The target is a DUF2508 domain-containing protein from Paenibacillus, possibly a single domain of it.

Target sequence: MVWWKWWNRRTREQQEQVVSEKMMLYREICAAKNDWENAHALFQEAVEADEVDYAIYMLEATEKRYDMLLKRAKRTNLSVLTLSA

Starting antibody Fv, numbered sequentially along each chain: VH: EVQLVESGGGLVQPGGSLRLSCAASGYTFETYYMNWVRQAPGKGLEWMGWISSGPSTTIYADSVKGRFTFSLDTSKSTAYLQMNSLRAEDTAVYYCARSKFTRALEYWGQGTLVTVSS VL: DIQMTQSPSSLSASVGDRVTITCKASQNVNSYLAWYQQKPGKAPKALIYSASTLQSGVPYRFSGSGSGTDFTLTISSLQPEDFATYYCQQLYSKTLTFGQGTKVEIK

Predicted structure:
Amino acid sequence: MVWWKWWNRRTREQQEQVVSEKMMLYREICAAKNDWENAHALFQEAVEADEVDYAIYMLEATEKRYDMLLKRAKRTNLSVLTLSA
Amino acid sequence: EVQLVESGGGLVQPGGSLRLSCAASGYTFETYYMNWVRQAPGKGLEWMGWISSGPSTTIYADSVKGRFTFSLDTSKSTAYLQMNSLRAEDTAVYYCARSKFTRALEYWGQGTLVTVSS
Amino acid sequence: DIQMTQSPSSLSASVGDRVTITCKASQNVNSYLAWYQQKPGKAPKALIYSASTLQSGVPYRFSGSGSGTDFTLTISSLQPEDFATYYCQQLYSKTLTFGQGTKVEIK
Repeated sequence: MVWWKWWNRRTREQQEQVVSEKMMLYREICAAKNDWENAHALFQEAVEADEVDYAIYMLEATEKRYDMLLKRAKRTNLSVLTLSA
Repeated sequence: EVQLVESGGGLVQPGGSLRLSCAASGYTFETYYMNWVRQAPGKGLEWMGWISSGPSTTIYADSVKGRFTFSLDTSKSTAYLQMNSLRAEDTAVYYCARSKFTRALEYWGQGTLVTVSS
Repeated sequence: DIQMTQSPSSLSASVGDRVTITCKASQNVNSYLAWYQQKPGKAPKALIYSASTLQSGVPYRFSGSGSGTDFTLTISSLQPEDFATYYCQQLYSKTLTFGQGTKVEIK
């Protein structure tokens, strides 16, 4: 019985690590989406040509990061695609 | 293979309504902008606006603001164009087209004809 | 809105000719400009983005140049399949406006 409790604790720890990794990926995806939305706000406020260029680079970079994280989520079978539009 | 297929065009009376669909496949739907572009018979291209679900943003051209609504169903990879209070000058071929923010509209559907007449 | 004006509105040319089409923006668009080809009854096809970057699969006889307000599409040696209408589009502002088009016809 004591040995069985050690086996169950190790299995529980492995499950907790997988959940923690999925939670971290989920948080990264939410942050990336927010960063992409903030880049749109930057574009809306841009006035000078260099500011517009900077905002467009930020939009492209944040788009790419979001796409990359969604692909990683798909590989890890994380249900982040259930986030509402 | 990226594909866009418009549907829902047809004949409608002035003041009527119509909903167009754009079914998308072959790419990650959420990371691109869906544009609507129309072309009246014998005329040039008119950009109507775009919608995105990644950042939840929508832009309408002034000519359609208030009468037309864009929406997405990301679970079906489908964009919708709801047209209300249709006028004769809305007669056109309607296209959907995918883009990145500053790149060309690189993939287009085949277009669907909307005819507004009595 | 940023207005895009193409010149000429139409032109007649022979196979092998060098064709130049211009596009002028009402205000600065940096290099955020695209060119499209459209044949009758078909959807437009993207040729060039970022003023001078050729889309994958587009023949090298097509080239784009310019920045700011003045842009040029050049076809170095016109081919039979190049008879079409060409459009520019700015992608700098909130609203993405097209030029009125340039029709390239057989002389």

All structures here are computed, not measured, as is every verdict on whether a change helps, harms or leaves binding alone.

## Mutant 1

Heavy-chain T31G/T102S gives a predicted loss. In the parent sequence, T31 in CDR-H1 rests against target Y66 and D67 and hydrogen-bonds to D67, while T102 in CDR-H3 touches target I56 and hydrogen-bonds to E60. The mutant cannot be placed reliably on the target, so there are no new contacts to explain the result. Neither change is kept.

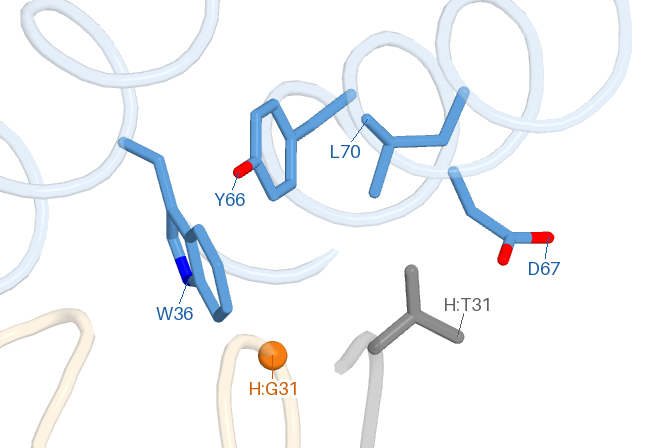
Heavy-chain T31G near target W36, Y66, D67 and L70, with the old side chain gray, the new one orange and target residues blue. Here and below, any dashes link polar atoms that lie close in one sampled model; a bond that most other predictions lack is treated as absent in the text.

## Mutant 2

With heavy-chain P55G and light-chain K94D, predicted affinity is about unchanged. P55 in CDR-H2 lies against target W36, E37 and H40, and K94 in CDR-L3 against target Q44. Neither replacement holds a steady contact, and the antibody shifts. The contacts do not explain why this costs so little. The parent sequence stays.

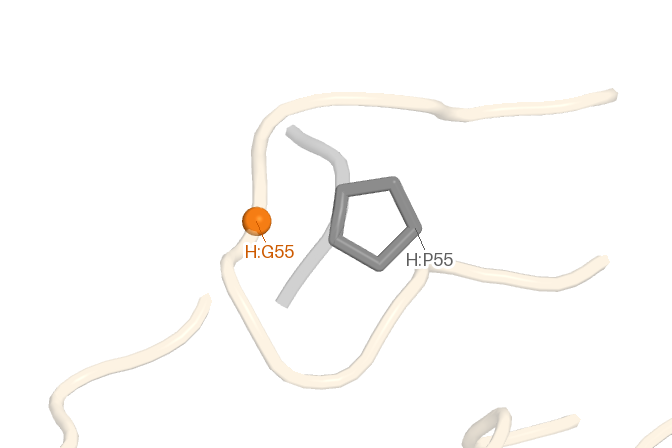
Heavy-chain P55G, with the old binder overlaid on the new pose and no target residue near enough to draw.

## Mutant 3

Heavy-chain T57I/I59L with light-chain Y32R makes the modelled interaction stronger. In CDR-H2, T57 only grazes target H40, whereas the larger, nonpolar isoleucine packs against E37 and H40. L59 just reaches target Q44. In CDR-L1, Y32 hydrogen-bonds to target D53 and touches I56; arginine instead forms a salt bridge with E60.

The pose also shifts, bringing heavy-chain F29 onto target K74 and heavy-chain S52 onto target W36. Fuller packing and charge pairing could both contribute. All three changes enter the parent sequence.

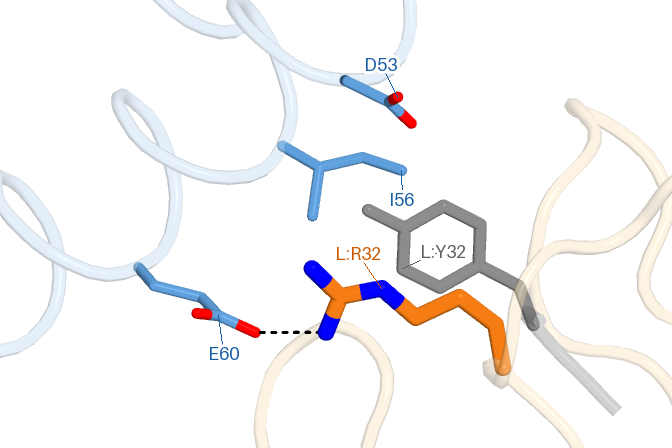
Light-chain Y32R beside target D53, I56 and E60.

## Mutant 4

Predicted affinity rises with heavy-chain F29D/S52T. In CDR-H1, F29 lies against target K74 and V80, while aspartate lies against K71 and K74, lysines that suit its negative charge. Heavy-chain E30 gains a salt bridge to target K71, and heavy-chain Y27 reaches target K74. T52 in CDR-H2 touches target W36, as serine does. A better charge match is a plausible cause, though T52 may share the credit. Both changes are carried forward.

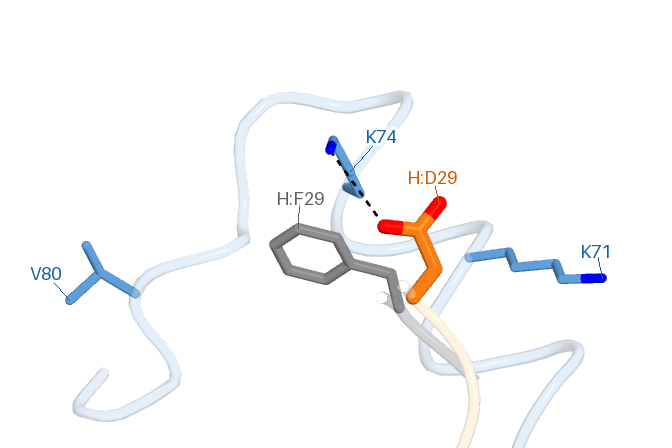
Heavy-chain F29D with target K71, K74 and V80.

## Mutant 5

Heavy-chain Y27P with light-chain R32L leaves the modelled interaction much as it is. Proline gives up the CDR-H1 tyrosine's contact with target K74. Leucine preserves the arginine's packing on target I56 but cannot form its salt bridge to E60. Neither lost contact seems essential, unless the changes offset each other. The parent sequence is retained.

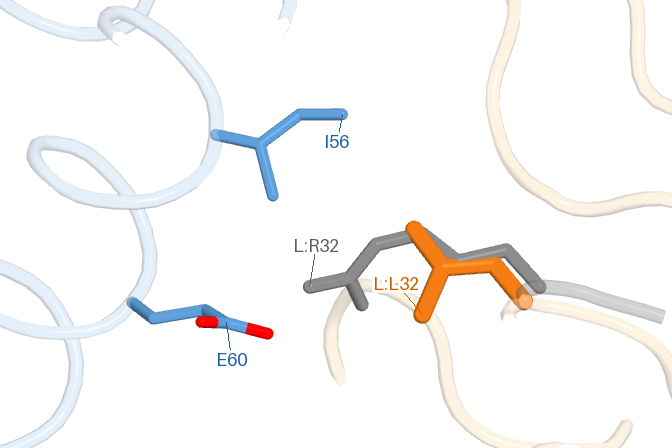
Light-chain R32L next to target I56 and E60.

## Mutant 6

Heavy-chain T52D/P55I/L59I, all in CDR-H2, brings a large predicted loss. D52 still meets target W36, but sets a charge against its ring. I55 keeps the proline's contacts with target K33, W36 and E37 while losing Y66, and I59 draws back from target Q44. Heavy-chain I57 also loses target W36 and E37, suggesting that the loop sits less snugly. The changes are dropped.

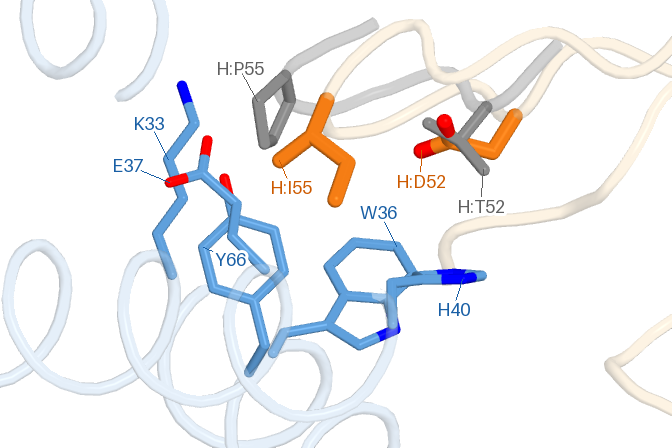
Heavy-chain P55I and T52D among target K33, W36, E37, H40 and Y66.

## Mutant 7

Predicted affinity falls sharply with heavy-chain E30H/W50N/F101R. H30 touches target D67 and L70 but lacks the glutamate's salt bridge to K71. In CDR-H2, the small N50 loses the tryptophan's packing on target H40. F101 in CDR-H3 covers target I56, L59 and E60 and makes a backbone hydrogen bond to E63; arginine contacts only F43 and L59, a nonpolar spot ill suited to a charge. Any of these could be responsible, and none is kept.

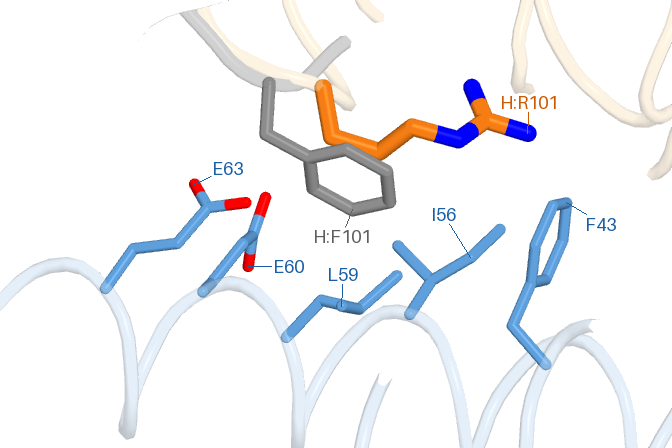
Heavy-chain F101R with target F43, I56, L59, E60 and E63.

## Mutant 8

The modelled interaction gets much weaker with heavy-chain W50L and light-chain K94M. Leucine, like asparagine, fails to hold target H40. Methionine retains the lysine's packing on target F43 and Q44 but cannot donate its hydrogen bonds to the backbone of Q44 and A46. Since light-chain K94D was tolerated in an earlier pose, the missing tryptophan is the likelier cause, although it is not tested alone. The parent sequence stands.

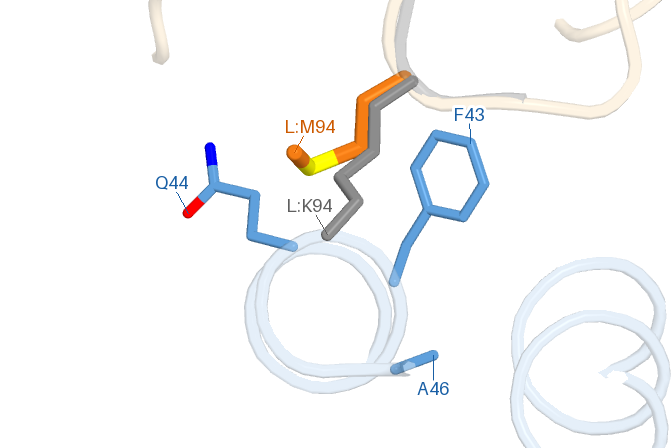
Light-chain K94M near target F43, Q44 and A46.

## Mutant 9

Heavy-chain T102S with light-chain L96A yields a predicted gain. T102 by now only brushes target E60, and serine has no steady contact. Neither leucine nor alanine at position 96 in CDR-L3 engages the target. A few contacts disappear elsewhere, including that of light-chain R32 with target I56, so contacts do not explain the gain; smaller side chains may let the loops settle better. Both changes join the parent sequence.

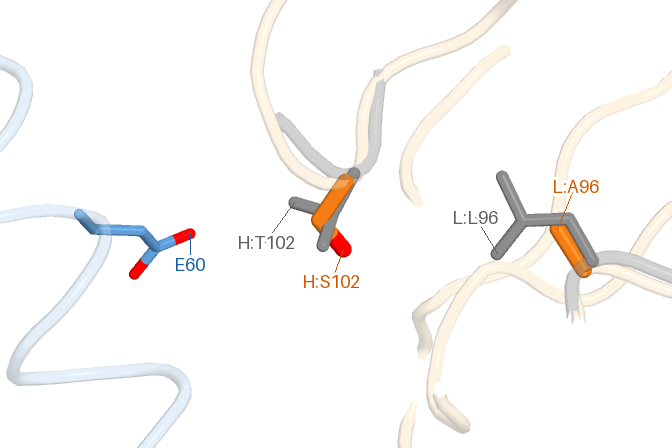
Heavy-chain T102S and light-chain L96A, shown with target E60.

## Mutant 10

A large predicted loss follows heavy-chain D29E with light-chain Y92E. D29 packs against target K71, which the longer glutamate only skims. Y92 in CDR-L3 lies on target V52 and I56 and hydrogen-bonds to D53 and the A49 backbone. Glutamate gives up that packing and those bonds and puts a negative charge beside D53, where repulsion is likely. Both changes are discarded.

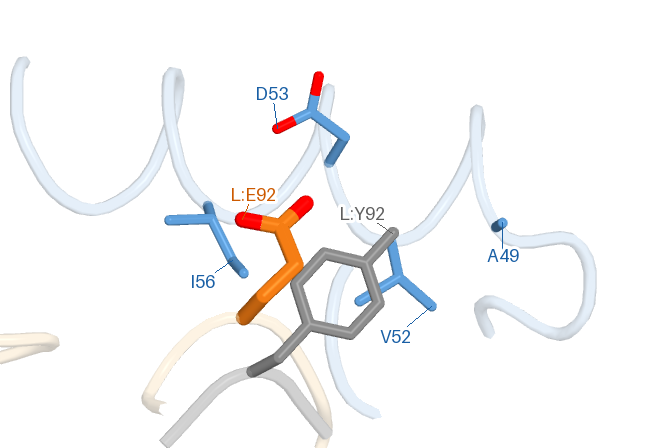
Light-chain Y92E with target A49, V52, D53 and I56.

## Mutant 11

With heavy-chain T52I and light-chain N30S, predicted affinity falls steeply. Isoleucine adds target H40 to the threonine's contact with W36, but heavy-chain I57 loses target W36 and E37, as it did alongside T52D. Position 52 may therefore affect how its neighbor fits. In CDR-L1, the shorter S30 loses the asparagine's hydrogen bond to target D53. Neither change is adopted.

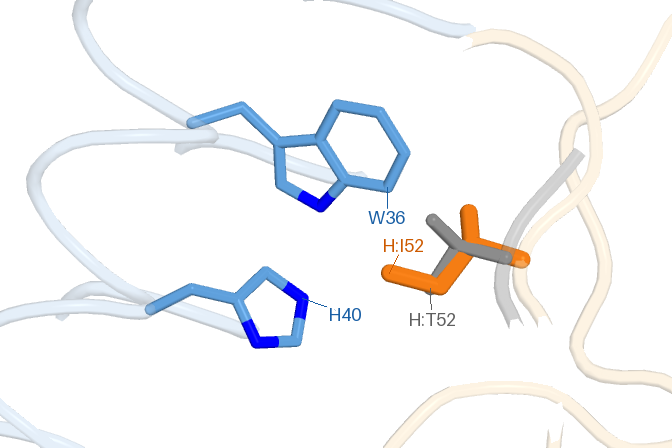
Heavy-chain T52I beside target W36 and H40.

## Mutant 12

Heavy-chain T31K/I57L makes the modelled interaction far weaker. K31 lies along target W36 and Y66 but loses the threonine's side-chain and backbone hydrogen bonds to D67. Heavy-chain D29 and E30 also stop packing on target K71, as though CDR-H1 were displaced. L57 keeps target W36 and H40 but lacks the isoleucine's contact with E37. The parent sequence is unchanged.

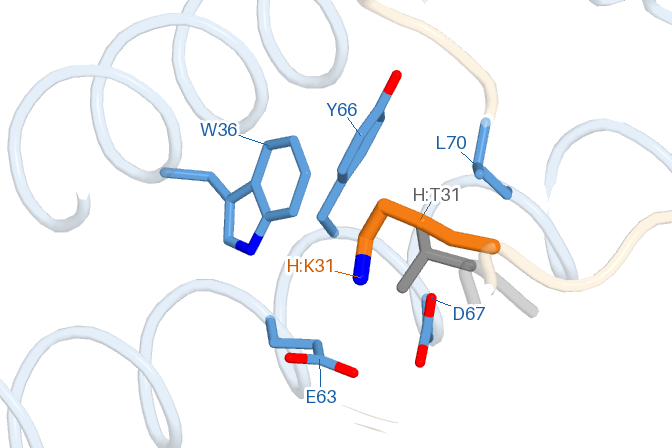
Heavy-chain T31K among target W36, E63, Y66, D67 and L70.

## Mutant 13

Heavy-chain D29Y/T31K with light-chain S93Q results in a large predicted loss. Y29 trades target K71 for L70 and K74 and removes a negative charge near the lysines. K31 keeps the backbone hydrogen bond to target D67 this time, but the threonine's side-chain bond is again missing. Position 93 in CDR-L3 hardly meets target F43 as either residue, which points toward the CDR-H1 changes. None is retained.

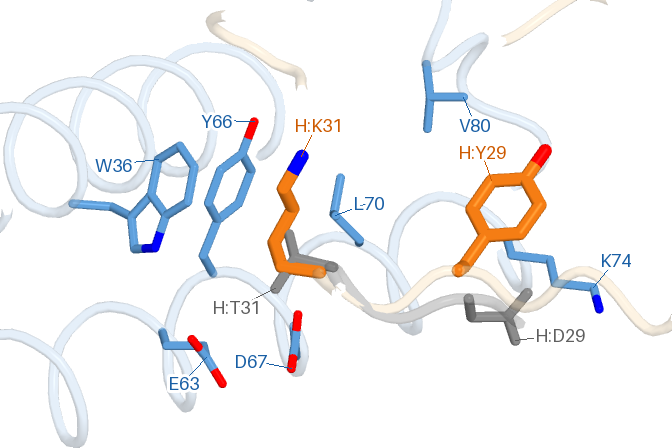
Heavy-chain T31K and D29Y with target W36, E63, Y66, D67, L70, K74 and V80.

## Mutant 14

Predicted affinity falls a long way with heavy-chain D29P/F101Y. Proline loses target K71 and makes no lasting contact. Y101 keeps target L59, E60 and the backbone bond to E63, but leaves F43 and I56. Its added hydroxyl may fit this nonpolar patch poorly, though the proline could also account for the loss. Both are dropped.

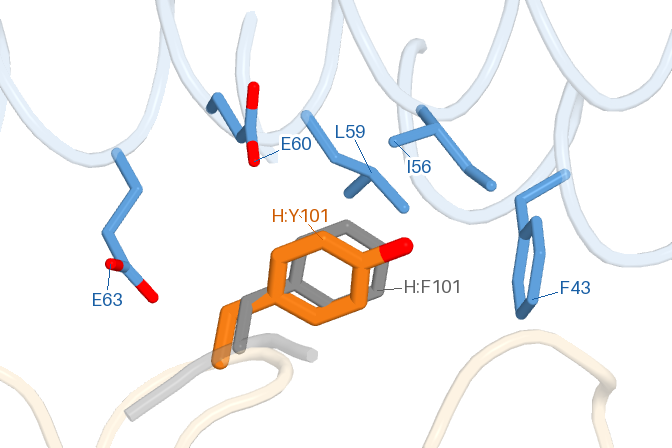
Heavy-chain F101Y near target F43, I56, L59, E60 and E63.

## Mutant 15

For heavy-chain T31R/I57G/F101M, the predicted loss is large. The changes remove the hydroxyl that bonds to target D67, the side chain covering target W36, E37 and H40, and the ring resting on target F43, I56 and L59. No dependable pose emerges, so their effects cannot be read from contacts. The parent sequence stays.

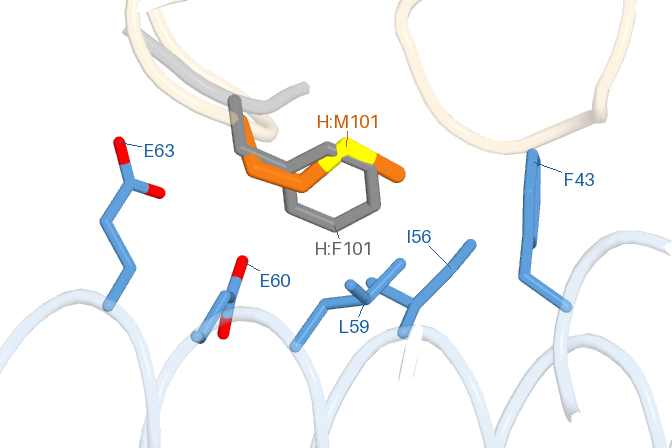
Heavy-chain F101M with target F43, I56, L59, E60 and E63.

## Mutant 16

Heavy-chain D29R/F101Q with light-chain Y92K greatly weakens the modelled interaction. R29 brings a positive charge toward the target's lysines, leaves K71 and only grazes L70. The polar Q101 touches target L59 and E63 but loses F43, I56 and E60. K92 meets target D53 without the tyrosine's hydrogen bonds or its packing on V52 and I56, so an opposite charge seems a poor substitute for the ring. The changes are not kept.

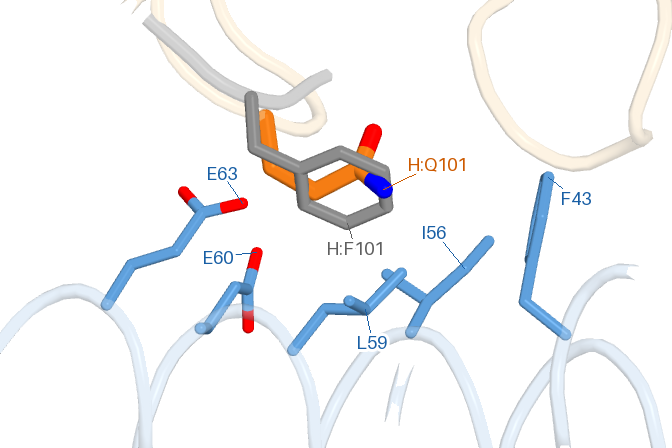
Heavy-chain F101Q beside target F43, I56, L59, E60 and E63.

## The resulting design

The best design is mutant 9, which carries heavy-chain F29D/S52T/T57I/I59L/T102S and light-chain Y32R/L96A. Its predicted affinity is far above that of the starting antibody, and its modelled interface is moderately confident.

Final sequence: VH: EVQLVESGGGLVQPGGSLRLSCAASGYTDETYYMNWVRQAPGKGLEWMGWITSGPSITLYADSVKGRFTFSLDTSKSTAYLQMNSLRAEDTAVYYCARSKFSRALEYWGQGTLVTVSS VL: DIQMTQSPSSLSASVGDRVTITCKASQNVNSRLAWYQQKPGKAPKALIYSASTLQSGVPYRFSGSGSGTDFTLTISSLQPEDFATYYCQQLYSKTATFGQGTKVEIK

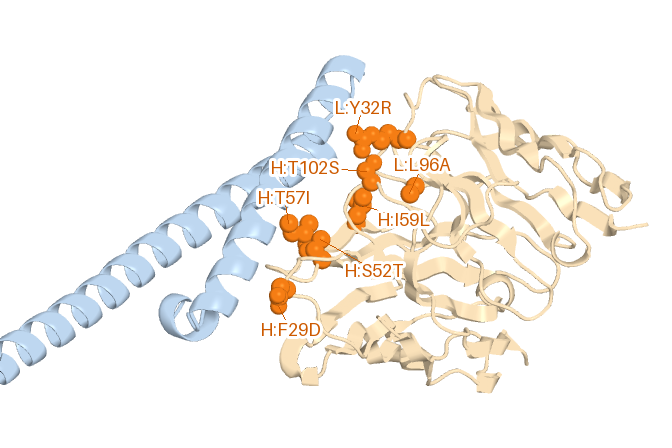
The whole final complex, with the target pale blue, the binder pale orange and side chains that differ from the start as orange spheres.

## What the predictions favor

Every mutant combines changes, so preferences at single positions are inferences. The predictions favor aromatic side chains across the target's helical face: heavy-chain F101 on target F43, I56 and L59, heavy-chain W50 on target H40, and light-chain Y92 on target V52 and I56. Around target W36 and E37, they favor compact packing by heavy-chain T52, P55 and I57.

Among polar contacts, they favor acidic heavy-chain D29 and E30 near target K71, the small hydroxyl-bearing heavy-chain T31 at target D67, and hydrogen bonds from light-chain N30 and Y92 to target D53. Heavy-chain K100, never varied, pairs with target E63 and D67. The salt bridge from light-chain R32 to target E60 appears optional, and small residues suit heavy-chain 102 and light-chain 96.

The changes to avoid are those that accompany predicted losses: replacing any of those three aromatics, putting glycine or a long basic residue at heavy-chain 31, giving up aspartate at heavy-chain 29, adding bulk or charge at heavy-chain 52, and placing an acid beside target D53.